The target was the Holliday junction DNA helicase RuvA from Mycoplasmatota.

Target sequence: MLLYKLGEIVYKKSNNLIFGNKGDGYLVIVSDESRYKINEKVKLYLYEYITEYNKTTYGFKDFNELLLFLDLISIDKIGPKIAMGILDKGWENVVKLITQENWQEISKFPFVNESTARLLCVELSEKWTKIMNCKSKDKSSSKLKINKLKEILN

Starting nanobody, numbered sequentially: QVQLVESGGGLVQAGDSLRLACAASGITGLMIHQGWFRQAPGKEREYIARISVADNYPYYADSVKGRYTISRDNAKNTAYLQMNSLKPEDTANYYCAALLLIYRGGEPVKEDYWGQGTQVTVSS

In silico complex, binder last:
């Protein structure tokens, strides 16, 4: 189940944040940590793994960043730790490489060999090309939805 | 326990359509994909289609692209495979599969789960 929360960065050490939300504190692992500053108010998409013994929460600034994380871990030999490491290069940069089918640059990521990089491009390039094209066209679609909402409200 | 239960198989004639369902229950983690494989007698198990649970994005093997449609009802944790224009070579045992991210020994790991299969037989 996908979940987001509005809150504040209370503490930061490397890729580990304490994210405060209405009196609750969440220990959250993020990628590309330079995007976060102490006392910053942010929306985080949270993905929690809860077991009898452990709780691990991954945080993402954008829904598409979370979606890319899930798509990356769907690829053979890419687990959550490798996926977060890939995202440290910036999720939009990663998407650019995927849509260009630039497996050569992807294979330079930590713990990503050539065969994994090629598989990642084959599996994800069509999807992420469509997502990025649809995002570009959403300006028009969002404008239509906004205009329709204005008609209803007025 | 995670269980995948296939339904909707049967005997049909060439050109007919069938809709398979895979109901998932006992989920103890995050389901990443839900999908379908098939195995014809004497052949290796063949990937057919999968759907990403987060955004319902479908993926298809080239062999079935254009004839099969995968979809998902998120509320029921059920994936559907609509099979159109069936041919005798589509005769196989069809298996539901799911890729989950779970915790094992304090570490997040990916794990595959499989259903028991449902037989589809297409007569000429």
């Amino acid at each position: 189940m996908l979940l987001y929360k509005l809150g504040e960065i209370v503490y930061k050490k490397s890729n580990n944040l304490i994210f405060g939300n209405k009196g609750d504190g969440y220990l959250v692992i993020v990628s590309d940590e330079s995007r976060y500053k102490i006392n910053e108010k942010v929306k985080l998409y949270l993905y929690e793994y809860i077991t009898e013994y452990n709780k691990t929460t991954y945080g993402f600034k954008d829904f598409n960043e979370l979606l890319l994380f899930l798509d990356l871990i769907s690829i053979d030999k890419i687990g959550p730790k490798i996926a977060m490491g890939i995202l440290d290069k910036g999720w939009e940069n990663v998407v650019k490489l995927i849509t260009q089918e630039n497996w050569q640059e992807i294979s330079k990521f930590p713990f990503v060999n050539e065969s994994t990089a090629r598989l990642l491009c084959v599996e994800l390039s069509e999807k992420w090309t469509k997502i990025m094209n649809c995002k570009s066209k959403d300006k028009s679609s969002s404008k239509l939805k906004i205009n329709k909402l204005k008609e209803i409200l007025n | 326990q995670v269980q995948l239960v296939e339904s909707g198989g049967g005997l049909v004639q060439a050109g007919d359509s069938l809709r398979l369902a895979c109901a998932a229950s006992g989920i103890t983690g995050l389901m990443i994909h839900q999908g379908w494989f098939r195995q014809a007698p004497g052949k290796e198990r063949e990937y057919i289609a999968r759907i990403s649970v987060a955004d319902n994005y479908p993926y298809y093997a080239d062999s079935v692209k254009g004839r099969y449609t995968i979809s998902r009802d998120n509320a029921k944790n059920t994936a559907y495979l609509q099979m159109n224009s069936l041919k005798p070579e589509d005769t196989a045992n069809y298996y539901c599969a799911a890729l989950l991210l779970i915790y094992r020994g304090g570490e997040p790991v990916k794990e595959d789960y499989w259903g028991q299969g449902t037989q589809v037989t297409v007569s000429s």

All structures and binding outcomes here were estimated by computation, and none was measured.

The L99→S, L101→I variant, modelled with the target, was seemingly a much weaker binder than the starting design, which served as the template. In CDR3, L99 had rested against target S74, and L101 against target Y49 and P80. The variant could not be placed reliably, but shrinking one leucine and reshaping the other may have spoiled that fit.

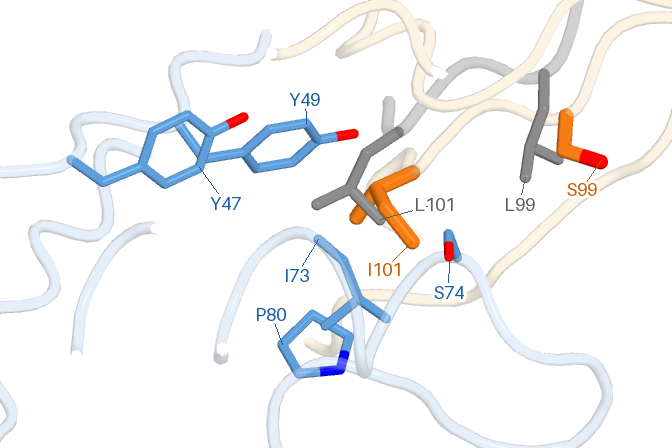
L99→S and L101→I near target Y49, S74 and P80, with old side chains gray, new ones orange and target residues blue. Throughout, dashed lines are the polar contacts of just the one model drawn; the text goes by what most predictions agree on, which may be fewer bonds.

Against Y57→G, Y59→E, P108→N and K110→Q, the template was predicted to remain by far the better binder. Y57 had lain against target K127 and P108 against target P80, while K110 hydrogen-bonded to the backbone of target I73, I75 and I78. No dependable model emerged, though neutral glutamine would probably suit those carbonyls less than lysine.

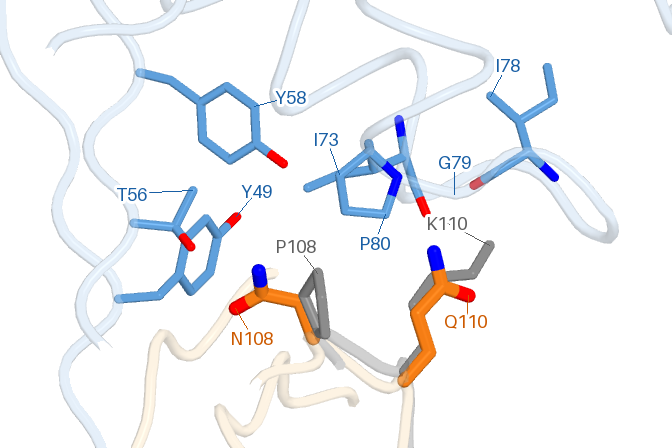
P108→N and K110→Q, laid onto the template's pose, near target I73, I78 and P80.

Under R50→K and L101→A, the predicted interface became much weaker. R50, in CDR2, had formed a salt bridge with target E123. Lysine keeps the charge with less reach, and alanine offers little to target Y49 and P80, but the binding geometry was too uncertain to implicate either.

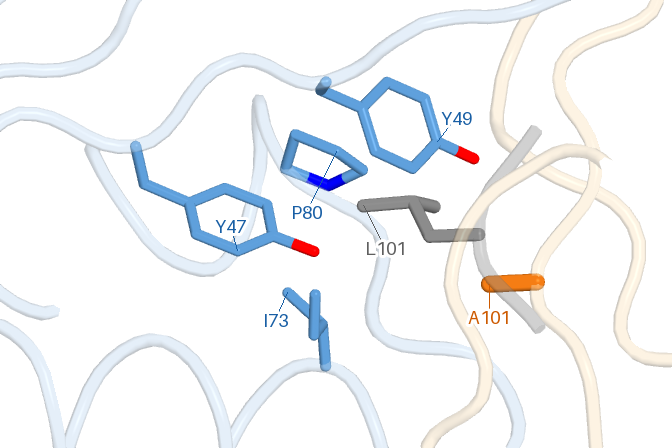
L101→A near target Y49 and P80.

Introduced together, R50→K, S52→D, L99→F and L101→I severely compromised predicted affinity, leaving no credible pose. S52 had sat near target D71, which might repel an aspartate. Both CDR3 leucines and the salt-bridging arginine also changed, so the cause was unresolved.

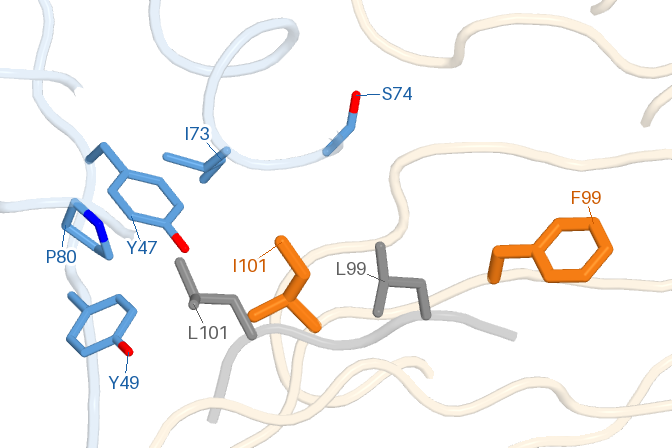
L99→F and L101→I near target Y49, S74 and P80.

The Y57→G, Y103→F variant was seemingly a far weaker binder in the model and could not be positioned with confidence. Y103 had nestled against target Y49, T51, N54 and T56, hydrogen-bonding to T56. Phenylalanine lacks its hydroxyl, while glycine removed the ring beside target K127; either could have mattered.

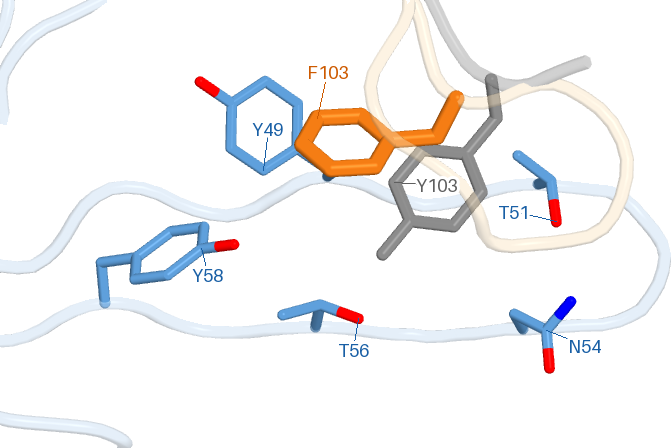
Y103→F, laid onto the template's pose, near target Y49, T51, N54 and T56.

With L30→S, S52→Q, A54→V and N56→G, the template was predicted to be outperformed. In CDR1, L30 had simply leaned on target Y47, whereas serine hydrogen-bonded to it and also reached target Y49. The larger V54 settled against target L70, while Q52 only grazed the target and G56 made no lasting contact. Framework K65 gained a salt bridge with target E126. No substitution could be credited alone, and all four entered the template.

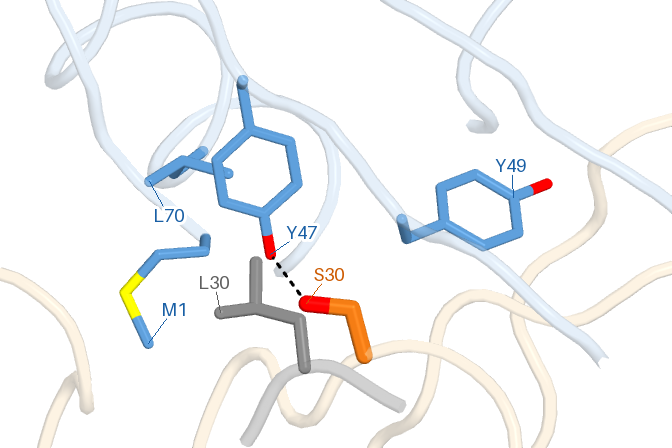
L30→S near target Y47 and Y49.

Under I32→L and Q52→P, the modelled interface became weaker. L32 touched target I73 as isoleucine had, but proline lost glutamine's light contact with target L70, D71 and K127. Binder H33 also left target S74, perhaps because proline's rigid backbone disturbed the neighboring loops.

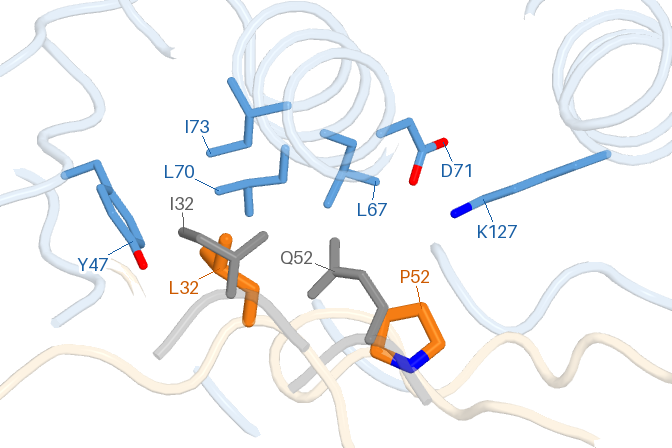
I32→L and Q52→P near target L70, D71, I73 and K127.

Introduced into the binder, S30→N and D112→T improved predicted affinity. Asparagine kept serine's contacts and added a hydrogen bond to the backbone of target E48, plausibly through its longer reach. Binder R50 gained a hydrogen bond to target S74. Position 112 had no persistent contact before or after, though an indirect effect remained possible. This variant became the template.

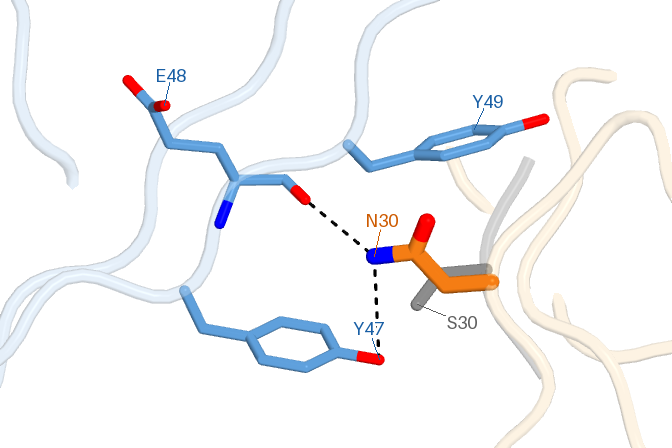
S30→N near target Y47, E48 and Y49.

The G29→I, D55→I variant, modelled in complex, was seemingly a much weaker binder. The isoleucines found nonpolar partners, I29 at target I50 and I55 at target F63 and L67, but the salt bridge from D55 to target K127 vanished. The binder shifted, and N30 lost its bond to target E48. The added hydrophobic contact apparently could not compensate.

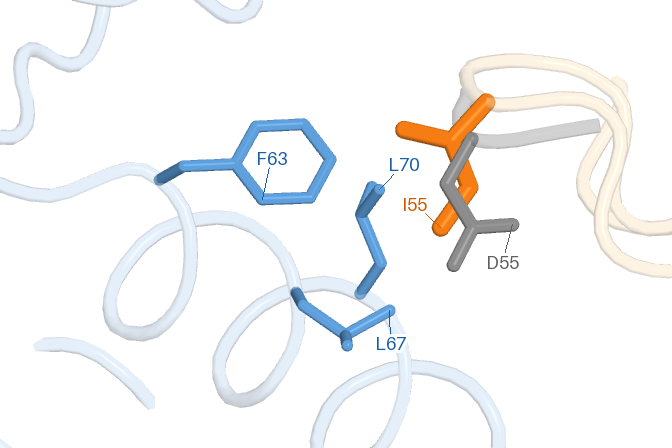
D55→I near target F63 and L67, with the template laid onto the new pose.

Against N30→F and M31→I, the template was expected to remain the better binder. Phenylalanine moved to target L2, L70 and I152, abandoning asparagine's hydrogen bonds to target Y47 and E48, which likely contributed. Isoleucine lost methionine's faint contact with target Y47.

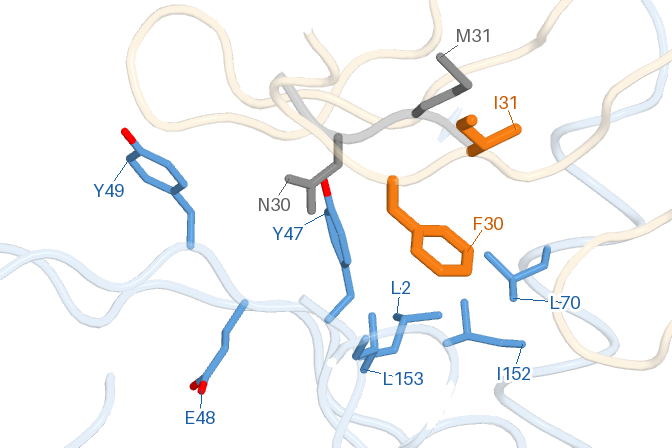
N30→F and M31→I near target L2, Y47, E48, L70 and I152.

Under H33→T, the predicted interface became stronger. Histidine had pressed against target S74, which threonine hardly reached. Meanwhile binder Q52 gained a hydrogen bond to the backbone of target L70, and binder Y103 to that of target Y49, although some other contacts lapsed. The smaller CDR1 side chain may have let the other loops settle. T33 was carried into the template.

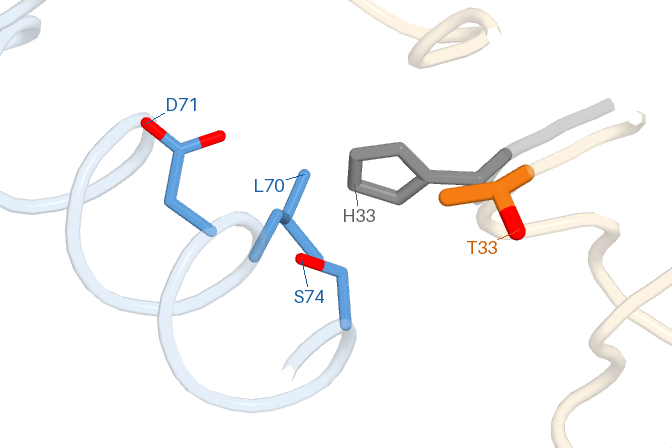
H33→T near target L70, D71 and S74.

Introduced together, N30→L, Q52→Y, D55→N and Y103→R sharply lowered predicted affinity and gave no trustworthy pose. Each replaced a polar interaction partner: N30 for target Y47 and E48, Q52 for target L70 and D71, D55 for target K127, and Y103 for target Y49 and T56. Their separate costs were unknown.

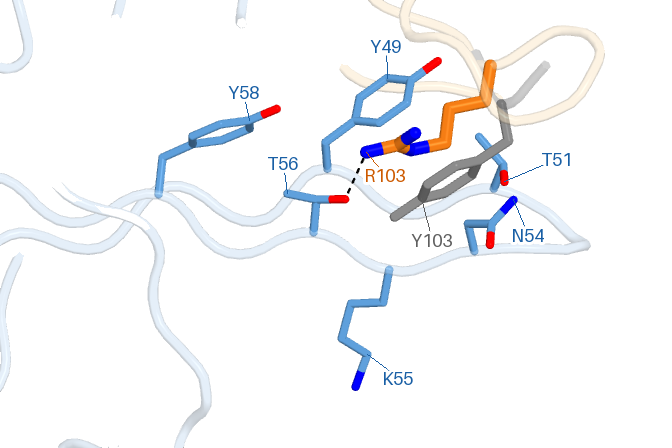
Y103→R near target Y49, T51, N54 and T56.

The Y103→N variant was seemingly a weaker binder when modelled. N103 still touched target Y49 and T51 and hydrogen-bonded to Y49 through its own backbone, but no longer reached target N54 or T56. Binder L101 also lost its backbone bond to target Y49. This lone substitution suggested that tyrosine's length and ring were needed to span the patch.

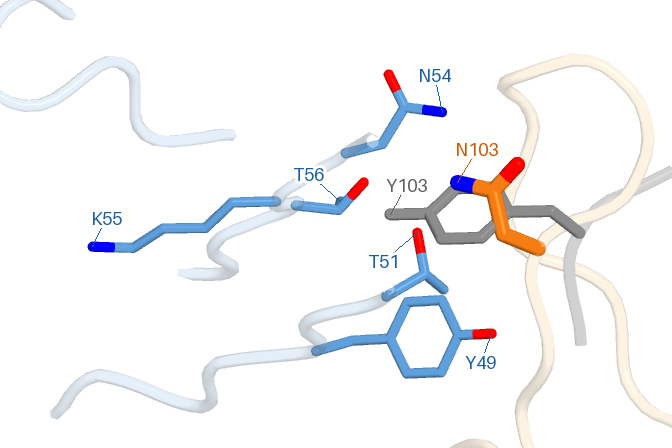
Y103→N near target Y49, T51, N54 and T56.

Against N30→L and Y103→S, the template was predicted to stay far ahead. Leucine retained only contact with target Y47, and serine only contact with target Y49. Both positions lost their hydrogen bonds, and the salt bridge from binder K65 to target E126 disappeared, suggesting a wider loosening.

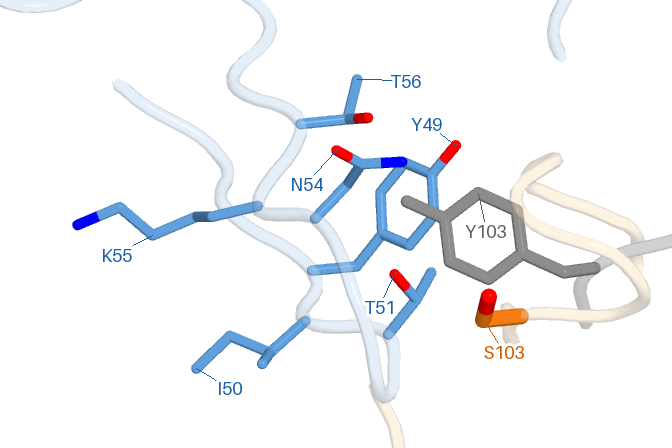
Y103→S near target Y49, T51 and T56.

Under N30→L, Q52→T, Y103→N and P108→L, the computed interface became much weaker. L108 spread over target Y47, Y49, Y58 and P80, where proline had touched target T56. However, L30 and T52 lost their predecessors' hydrogen bonds, and N103 bonded to the backbone of target I50 instead of Y49 and T56. Broader packing again seemed a poor exchange for the polar network.

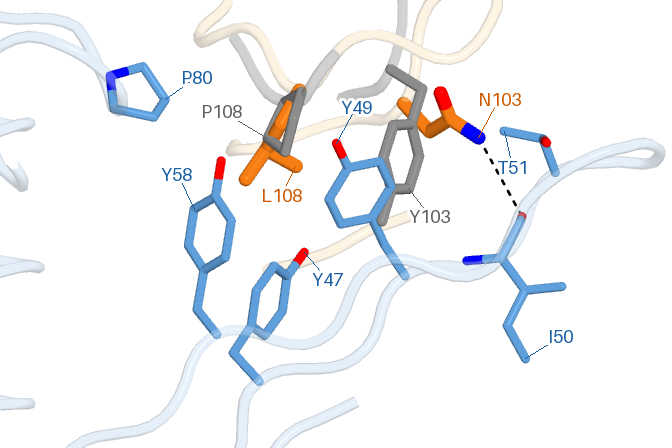
Y103→N and P108→L near target Y47, Y49, I50, Y58 and P80, with the template laid onto the new pose.

Introduced into the binder, R50→G, Q52→M, L101→I and E107→P greatly reduced predicted affinity. The pose was uncertain, but glycine and proline could not preserve the salt bridges from R50 to target E123 and from E107 to target K81. Nor could methionine be expected to replace glutamine's hydrogen bond to target D71.

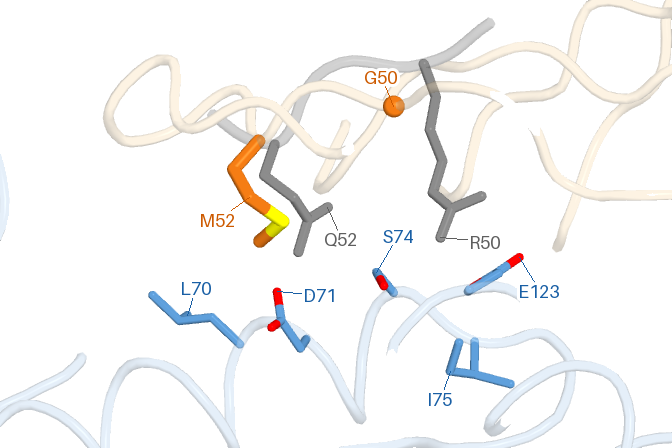
R50→G and Q52→M near target L70, D71, S74 and E123.

The N30→Q, I32→F, V54→R, Y57→V variant was seemingly a far weaker binder, with no reliable modelled placement. Glutamine and phenylalanine may have been too large beside target Y47 and I73, respectively. Arginine brought charge to where valine had met target L2 and L70, and Y57's ring was removed from target K127.

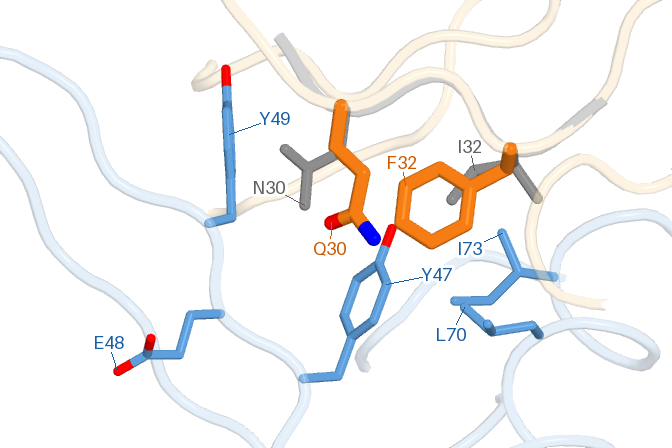
N30→Q and I32→F, laid onto the template's pose, near target Y47, E48 and I73.

The best design overall was the H33→T variant, which also carried L30→N, S52→Q, A54→V, N56→G and D112→T. It was predicted to bind far better than the starting nanobody, with a confidently modelled interface.

Final sequence: QVQLVESGGGLVQAGDSLRLACAASGITGNMITQGWFRQAPGKEREYIARIQVVDGYPYYADSVKGRYTISRDNAKNTAYLQMNSLKPEDTANYYCAALLLIYRGGEPVKETYWGQGTQVTVSS

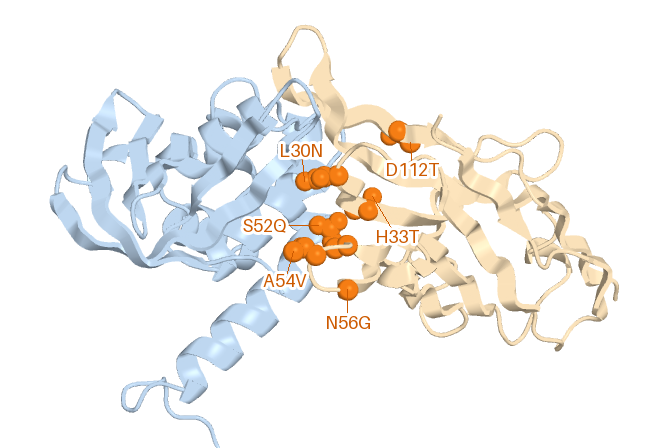
The final complex, with the target pale blue, the binder pale orange and side chains that differ from the start as orange spheres.

The predictions favored a compact hydrogen-bonding side chain at binder position 30, facing target Y47 and E48, and a tyrosine at 103, spanning target Y49 to T56. They preferred threonine to histidine at 33, beside target S74. Only the preferences at 33 and 103 were tested in isolation.

Along the target's helices, the favored design placed Q52 and Y59 for hydrogen bonds to target D71, and matched charges: R50 with target E123, D55 with target K127, K65 with target E126 and E107 with target K81. K110 engaged the backbone of target I73, I75 and I78. Moderate-sized hydrophobic residues filled in, with I32 on target I73, V54 on target L2 and L70, and L101 on target Y49 and P80, while Y57 covered target K127. The predictions disfavored variants that shortened Y103, altered L101, removed salt bridges or traded hydrogen bonds for hydrophobic bulk.